A lone phenylalanine is the only aromatic residue in this site on the ESX-1 secretion-associated protein of Mycobacteriales, a mostly helical surface rich in aliphatic side chains.

The target: MAPVLKADLDAIRTLATDLTNAANDIRGIDVNRTFAGLLAGLKGSDVAAACETAEIQIEAALNAVAMRVDALAQKNTEAVRTVGITDEQYADSISGLLKL

The starting design, a 93-residue minibinder: SKKEKKEKEIIEELQQLLEELKKAKDLKEFLAVFIKLAKVFKAAADTPNSKEFHKELAKIAKEILPEFRKVTTKIEKDGATKSLKLFKVLQKQ

Modelled complex:
């Protein structure tokens, strides 16, 4: 394998590792525990309702983002394995992954 | 009164932290600010407070969600941009 090609493949593998680590960091965020004291102290108020809604939506958004970042990492690993896929095919694969 | 002065100080601190959330450049910086903000919210919940104070707390709580979406969307976009850039370099081989 030519040194330039190996370095480019290593950069993609490094990005995949970094993205996997970012997904794991996102999954490690415990939003429920962070807001728990506020919800208990203000139960029944507009504040508690707003915080409860925000907590649910934030957790859902974090889980969805972590899943998409993890899938992006997997796409980079697959791209290394399939030398020959076109730029357009790879870009379409990534664009489809990031759509909500 | 002492109560009203303390409530104003708490709201001002929360507003300052919310502005810091808006300025966060990455997830690490964002989470550090978010934790500080959540601690102030918890302290506020431990004391009796006025109706106006509750309205201001609710307003600030509602502003947090879009800031989470902004920072996580940035992570996705930056990752995708880097992925496409590196793949194009690989295709030149």
């Amino acid at each position: 394998m030519a040194p330039v090609l190996k370095a480019d493949l290593d950069a993609i593998r490094t990005l995949a590792t970094d993205l996997t680590n970012a997904a794991n960091d996102i999954r490690g965020i415990d939003v429920n525990r962070t807001f728990a004291g506020l919800l208990a102290g203000l139960k029944g108020s507009d504040v508690a309702a707003a915080c409860e809604t925000a907590e649910i939506q934030i957790e859902a958004a974090l889980n969805a983002v972590a899943m998409r970042v993890d899938a992006l990492a997997q796409k980079n690993t697959e791209a290394v394995r399939t030398v020959g896929i076109t730029d357009e095919q790879y870009a379409d694969s990534i664009s489809g992954l990031l759509k909500l | 009164s002492k109560k009203e002065k303390k409530e104003k100080e708490i709201i001002e601190e929360l507003q300052q932290l919310l502005e810091e959330l808006k300025k966060a450049k990455d997830l690490k910086e964002f989470l550090a600010v978010f934790i500080k903000l959540a601690k102030v919210f918890k302290a506020a919940a431990d004391t009796p407070n006025s109706k106006e104070f509750h309205k201001e707390l609710a307003k600030i709580a509602k502003e947090i969600l879009p800031e989470f979406r902004k920072v996580t969307t940035k992570i996705e976009k930056d990752g995708a941009t880097k992925s496409l850039k590196l793949f194009k370099v690989l295709q030149k081989q």

All structures and outcomes here come from prediction, and none has been measured. Each candidate makes substitutions in the running best binder, and they carry forward only if it does better.

Problem: E to Q at position 76 removes a charge from helix 3 of a binder with no reliable placement. Might this candidate bind more poorly?

Solution: Yes, poorer binding is expected. Neither version docks convincingly, so contacts cannot say why.

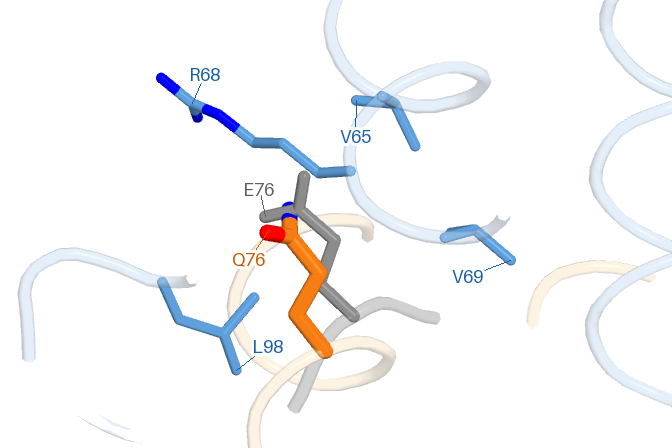
E to Q at position 76, with the old side chain gray, the new one orange, and target V65, R68 and V69 blue. In every panel, a dashed line is a polar contact in that particular model; the text goes by what most predictions agree on, which may be fewer bonds.

Problem: K to M at position 62 and S to L at 83 make helix 3, still unplaced, more hydrophobic. Should we worry?

Solution: Yes, binding is predicted to worsen, again with no dependable structure to explain it.

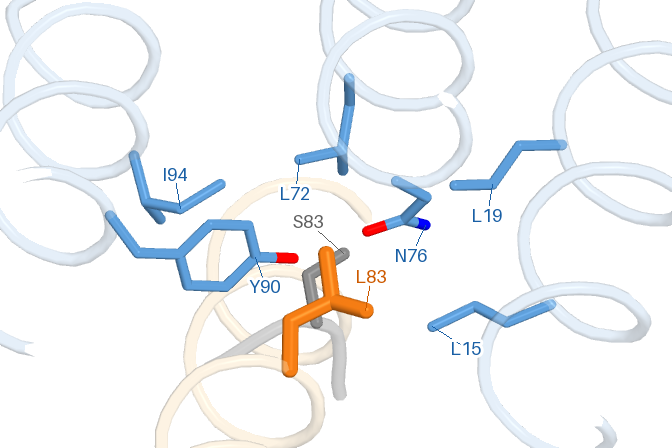
S to L at position 83, with target L15, L72 and N76.

Problem: F to W at position 87 enlarges a helix 3 ring with no established partners. Is that a step backward?

Solution: No, it is a predicted step forward, and is kept. The binder now docks, with W87 against target A79, V83, I85, D87 and Y90. It hydrogen-bonds to D87, so the indole NH, which phenylalanine lacks, may help alongside the broader ring.

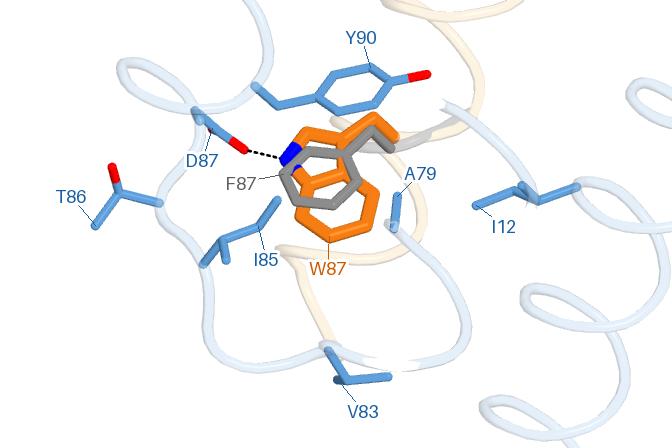
F to W at position 87, with target A79, D87 and Y90.

Problem: F to M at position 34 replaces a helix 2 ring touching target V31, T34, F35 and I58. K to R at 77 alters a helix 3 contact with target L100. Is this a stronger binder?

Solution: No, it is modelled as weaker, and its placement becomes uncertain. Losing the ring's broad packing is a plausible cause, though arginine may contribute.

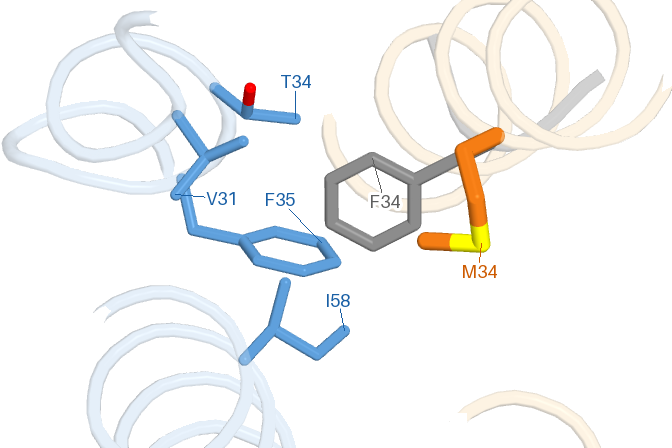
F to M at position 34, overlaid on the earlier pose beside target F35 and I58.

Problem: K to E at position 62 reverses a charge beside target A50, while W to F at 87 removes the indole bonded to target D87. Might binding suffer?

Solution: Yes, it is expected to. E62 only grazes A50, and F87 loses the hydrogen bond and target V83. New contacts from binder K88 and Q91 apparently cannot compensate.

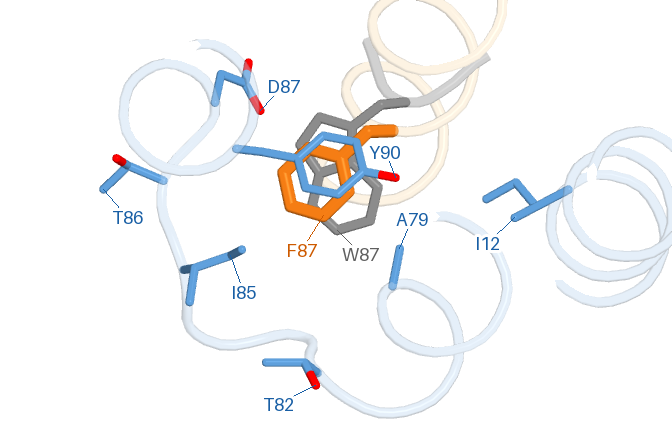
W to F at position 87, with target I85, D87 and Y90.

Problem: K to D at position 42 changes a helix 2 residue that brushes target L38. A to V at 58 enlarges a helix 3 contact with target D46 and V47. Is there cause for concern?

Solution: No, predicted binding improves, and both stay. D42 meets target G37 and hydrogen-bonds to the backbone of L38, a residue binder A45 now touches too. V58 keeps the same partners. Either substitution could be tightening the fit.

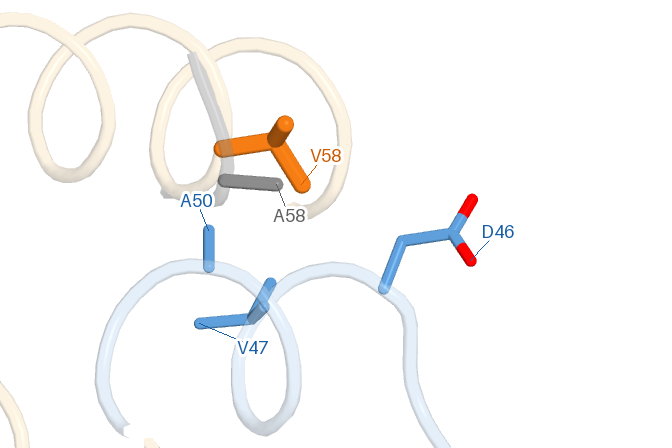
A to V at position 58, with target D46, V47 and A50.

Problem: In helix 3, S to N at position 83 alters a hydrogen-bond partner of target N76, and V to K at 89 charges a residue skimming target D8. Is this a setback?

Solution: Yes, a large predicted one, leaving no reliable docking. Serine's small size may matter, but the lysine could also be responsible.

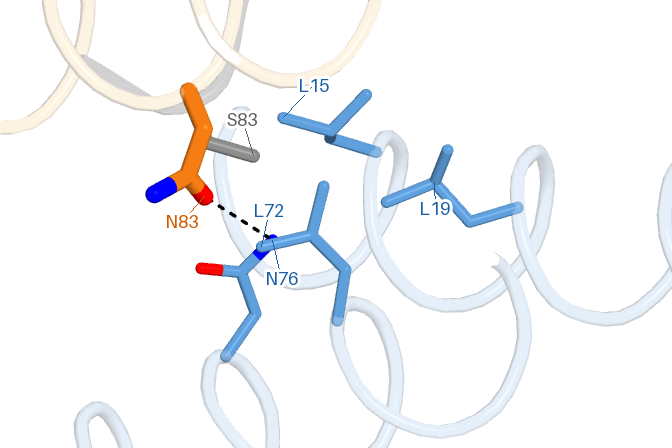
S to N at position 83, with target L72 and N76.

Problem: F to M at position 68 replaces a helix 3 ring against target I58, A61 and L62. Q to N at 93 shortens the terminal residue, which touches target V4 and hydrogen-bonds to D8. Does binding strengthen?

Solution: No, it is computed to weaken. The hydrogen bond survives, but the contacts with A61 and V4 go, as does binder F41's with target V47. Thinner packing is the likely cost.

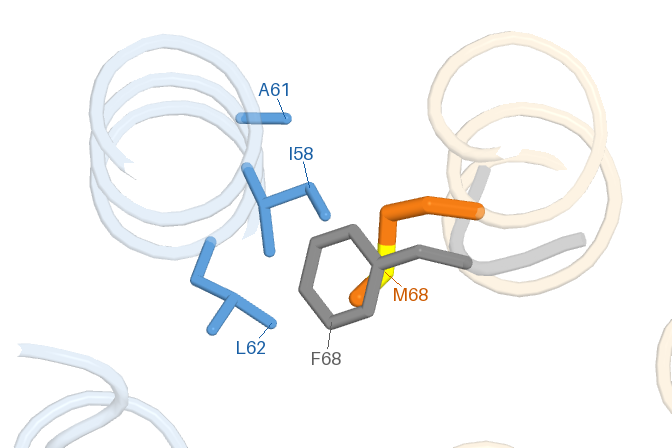
F to M at position 68, with target I58, A61 and L62.

Problem: V to Y at position 58 adds bulk beside target D46 and V47. L to M at 90 changes a helix 3 contact with target L5, L9 and I12. Should we expect poorer binding?

Solution: Yes, that is the prediction. Y58 reaches target A50, but binder H54 and A61 lose contacts, perhaps through crowding. M90 also lets go of I12.

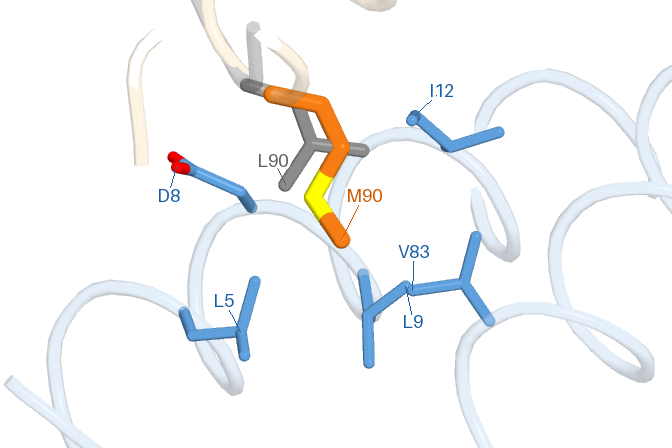
L to M at position 90, with target L5, L9 and I12.

Problem: A to I at position 61, facing target A50, and L to A at 65, facing target Q57, redistribute bulk along helix 3. Could this wreck binding?

Solution: No, predicted binding improves greatly, and both carry forward. I61 touches target F35, A50 and C51, while A65 still meets Q57. Binder A45, V58 and I64 gain contacts, although L27 and F34 lose some. Isoleucine may fill a hydrophobic gap while alanine lets the helix settle.

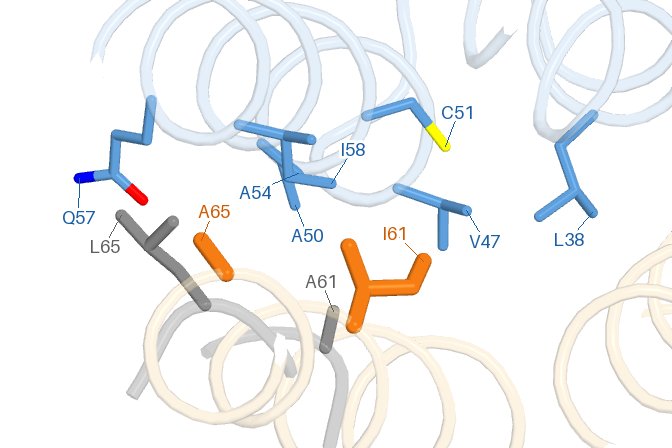
A to I at position 61 and L to A at 65, with target A50, C51 and Q57.

Problem: F to I at position 68 trims a residue now touching target I29, I58 and L62. Q to M at 91 changes a helix 3 residue with no lasting partner. Does the binder lose ground?

Solution: No, it advances in the prediction, and both are retained. I68 touches only I58, and M91 stays unengaged. Binder L27, F30 and L31 gain contacts while others lapse, including I61's with target F35. The helices may reseat, but the cause is unclear.

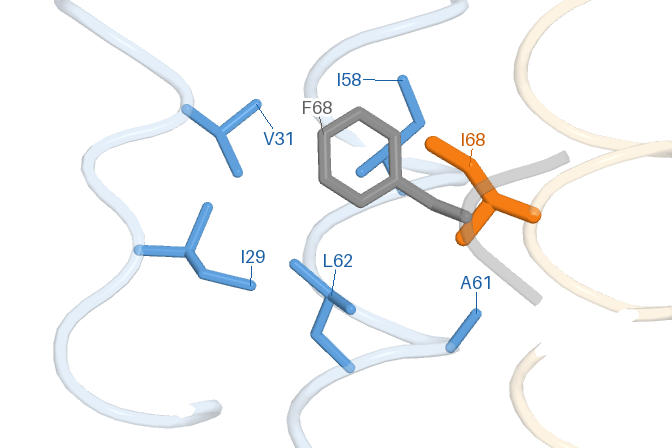
F to I at position 68, with target I29, I58 and L62.

Problem: T to L at position 72 puts a larger, nonpolar side chain where helix 3 meets target V65. Is the candidate stronger?

Solution: No, it is expected to bind about as well, so threonine stays. Leucine adds target A61 and L62, but lost contacts at binder F34 and I64 may offset that.

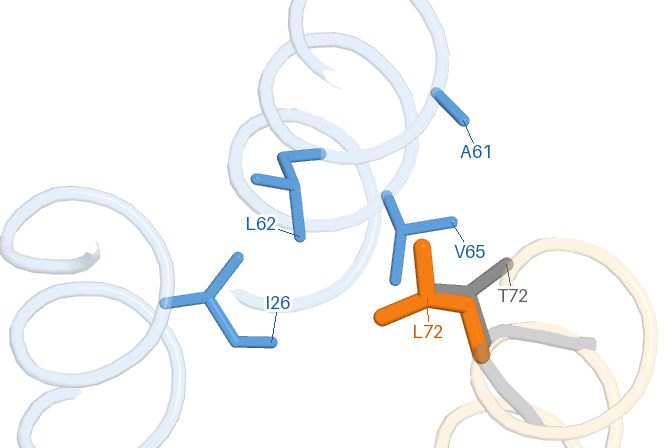
T to L at position 72, with target A61, L62 and V65.

Problem: F to L at position 41 removes a helix 2 ring from target T34, F35 and L38. L to F at 86 adds one where helix 3 meets target A11, I12 and L15. Might this bind less well?

Solution: Yes, weaker binding is predicted. L41 loses T34 and F86 loses A11, suggesting that shape matters as well as hydrophobicity.

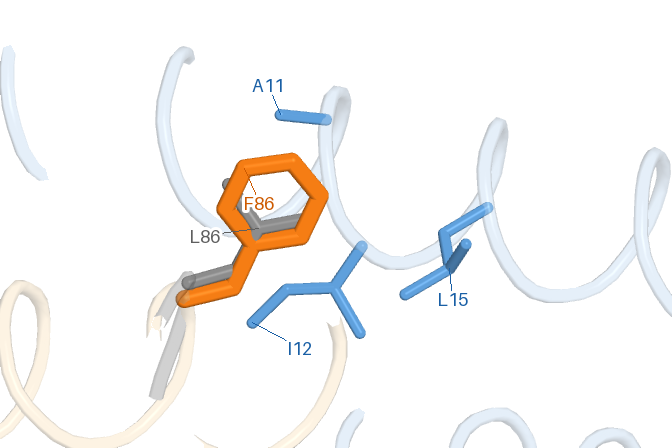
L to F at position 86, with target A11, I12 and L15.

Problem: I to F at position 61 enlarges the residue on target A50 and C51, and I to V at 68 shrinks the one on target I58. Should we be uneasy?

Solution: Yes, modelled binding falls sharply. Yet V68 keeps I58, and F61 adds target F35, L38, V47 and A54. The contacts do not explain the drop, though the ring may be too bulky or valine too short.

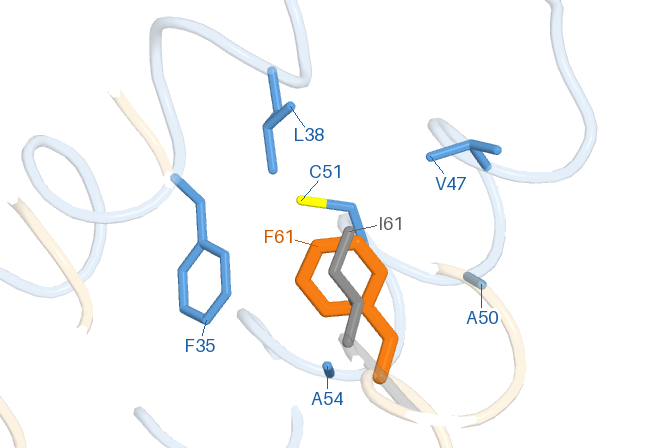
I to F at position 61, with target F35, A50 and C51.

Problem: L to N at position 27 makes a helix 2 contact with target A22, D25 and I26 polar. S to E at 83 replaces the serine bonded to target N76. Is this a step back?

Solution: Yes, predicted binding is far worse, and the docking becomes unreliable. Lost hydrophobic packing, a poorly accommodated charge, or both could be responsible.

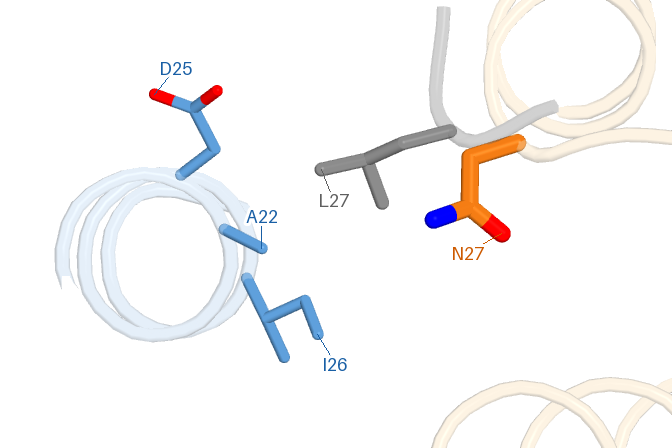
L to N at position 27, overlaid on the earlier pose beside target A22, D25 and I26.

Problem: E to K at position 52 reverses a helix 3 charge with no stable partner. L to Y at 90 changes the residue on target L5, D8, L9 and I12. Does binding tighten?

Solution: No, it is computed to be similar, and the running best stands. Binder Y90 loses I12 while W87 gains target L9, possibly an even trade.

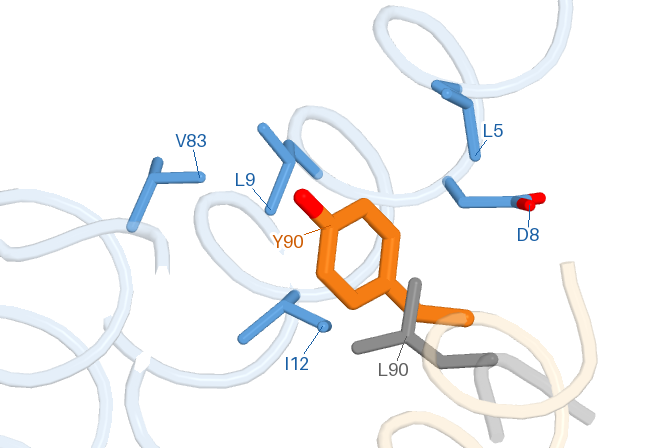
L to Y at position 90, with target L5, L9 and I12.

The best design overall, predicted to bind far better than the start, carries D42, V58, I61, A65, I68, W87 and M91.

Its sequence: SKKEKKEKEIIEELQQLLEELKKAKDLKEFLAVFIKLAKVFDAAADTPNSKEFHKELVKIIKEIAPEIRKVTTKIEKDGATKSLKLWKVLMKQ

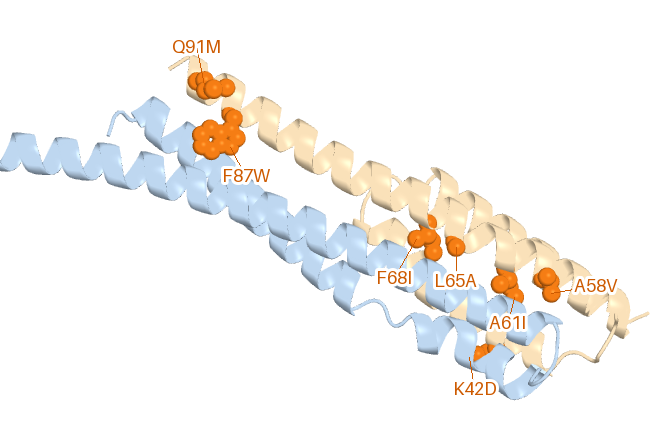
The final complex, with the target pale blue, the binder pale orange and substituted side chains as orange spheres.

The predictions favor a long hydrophobic face across two binder helices. On helix 2, L27 and L31 lie along target A22 to I29, F30 and F34 meet target L62, and F41 rests on target F35. On helix 3, they favor medium, branched side chains at 58, 61 and 68, with a small one at 65, opposite target D46 to I58. Farther along, L86 and L90 flank target I12, though tyrosine seems tolerated at 90.

Tryptophan at 87 is the only gain isolated by a single substitution. It ends up against target I12, A79 and V80 and, like binder S83, hydrogen-bonds to target N76. Acidic binder residues D42 and E76 form salt bridges with target R33 and R68, respectively.

The predictions discourage neutralizing position 76. Less certainly, since these substitutions come in pairs, they also discourage removing the rings at 34 and 41, adding rings at 58, 61 or 86, making 27 polar, and enlarging the serine at 83.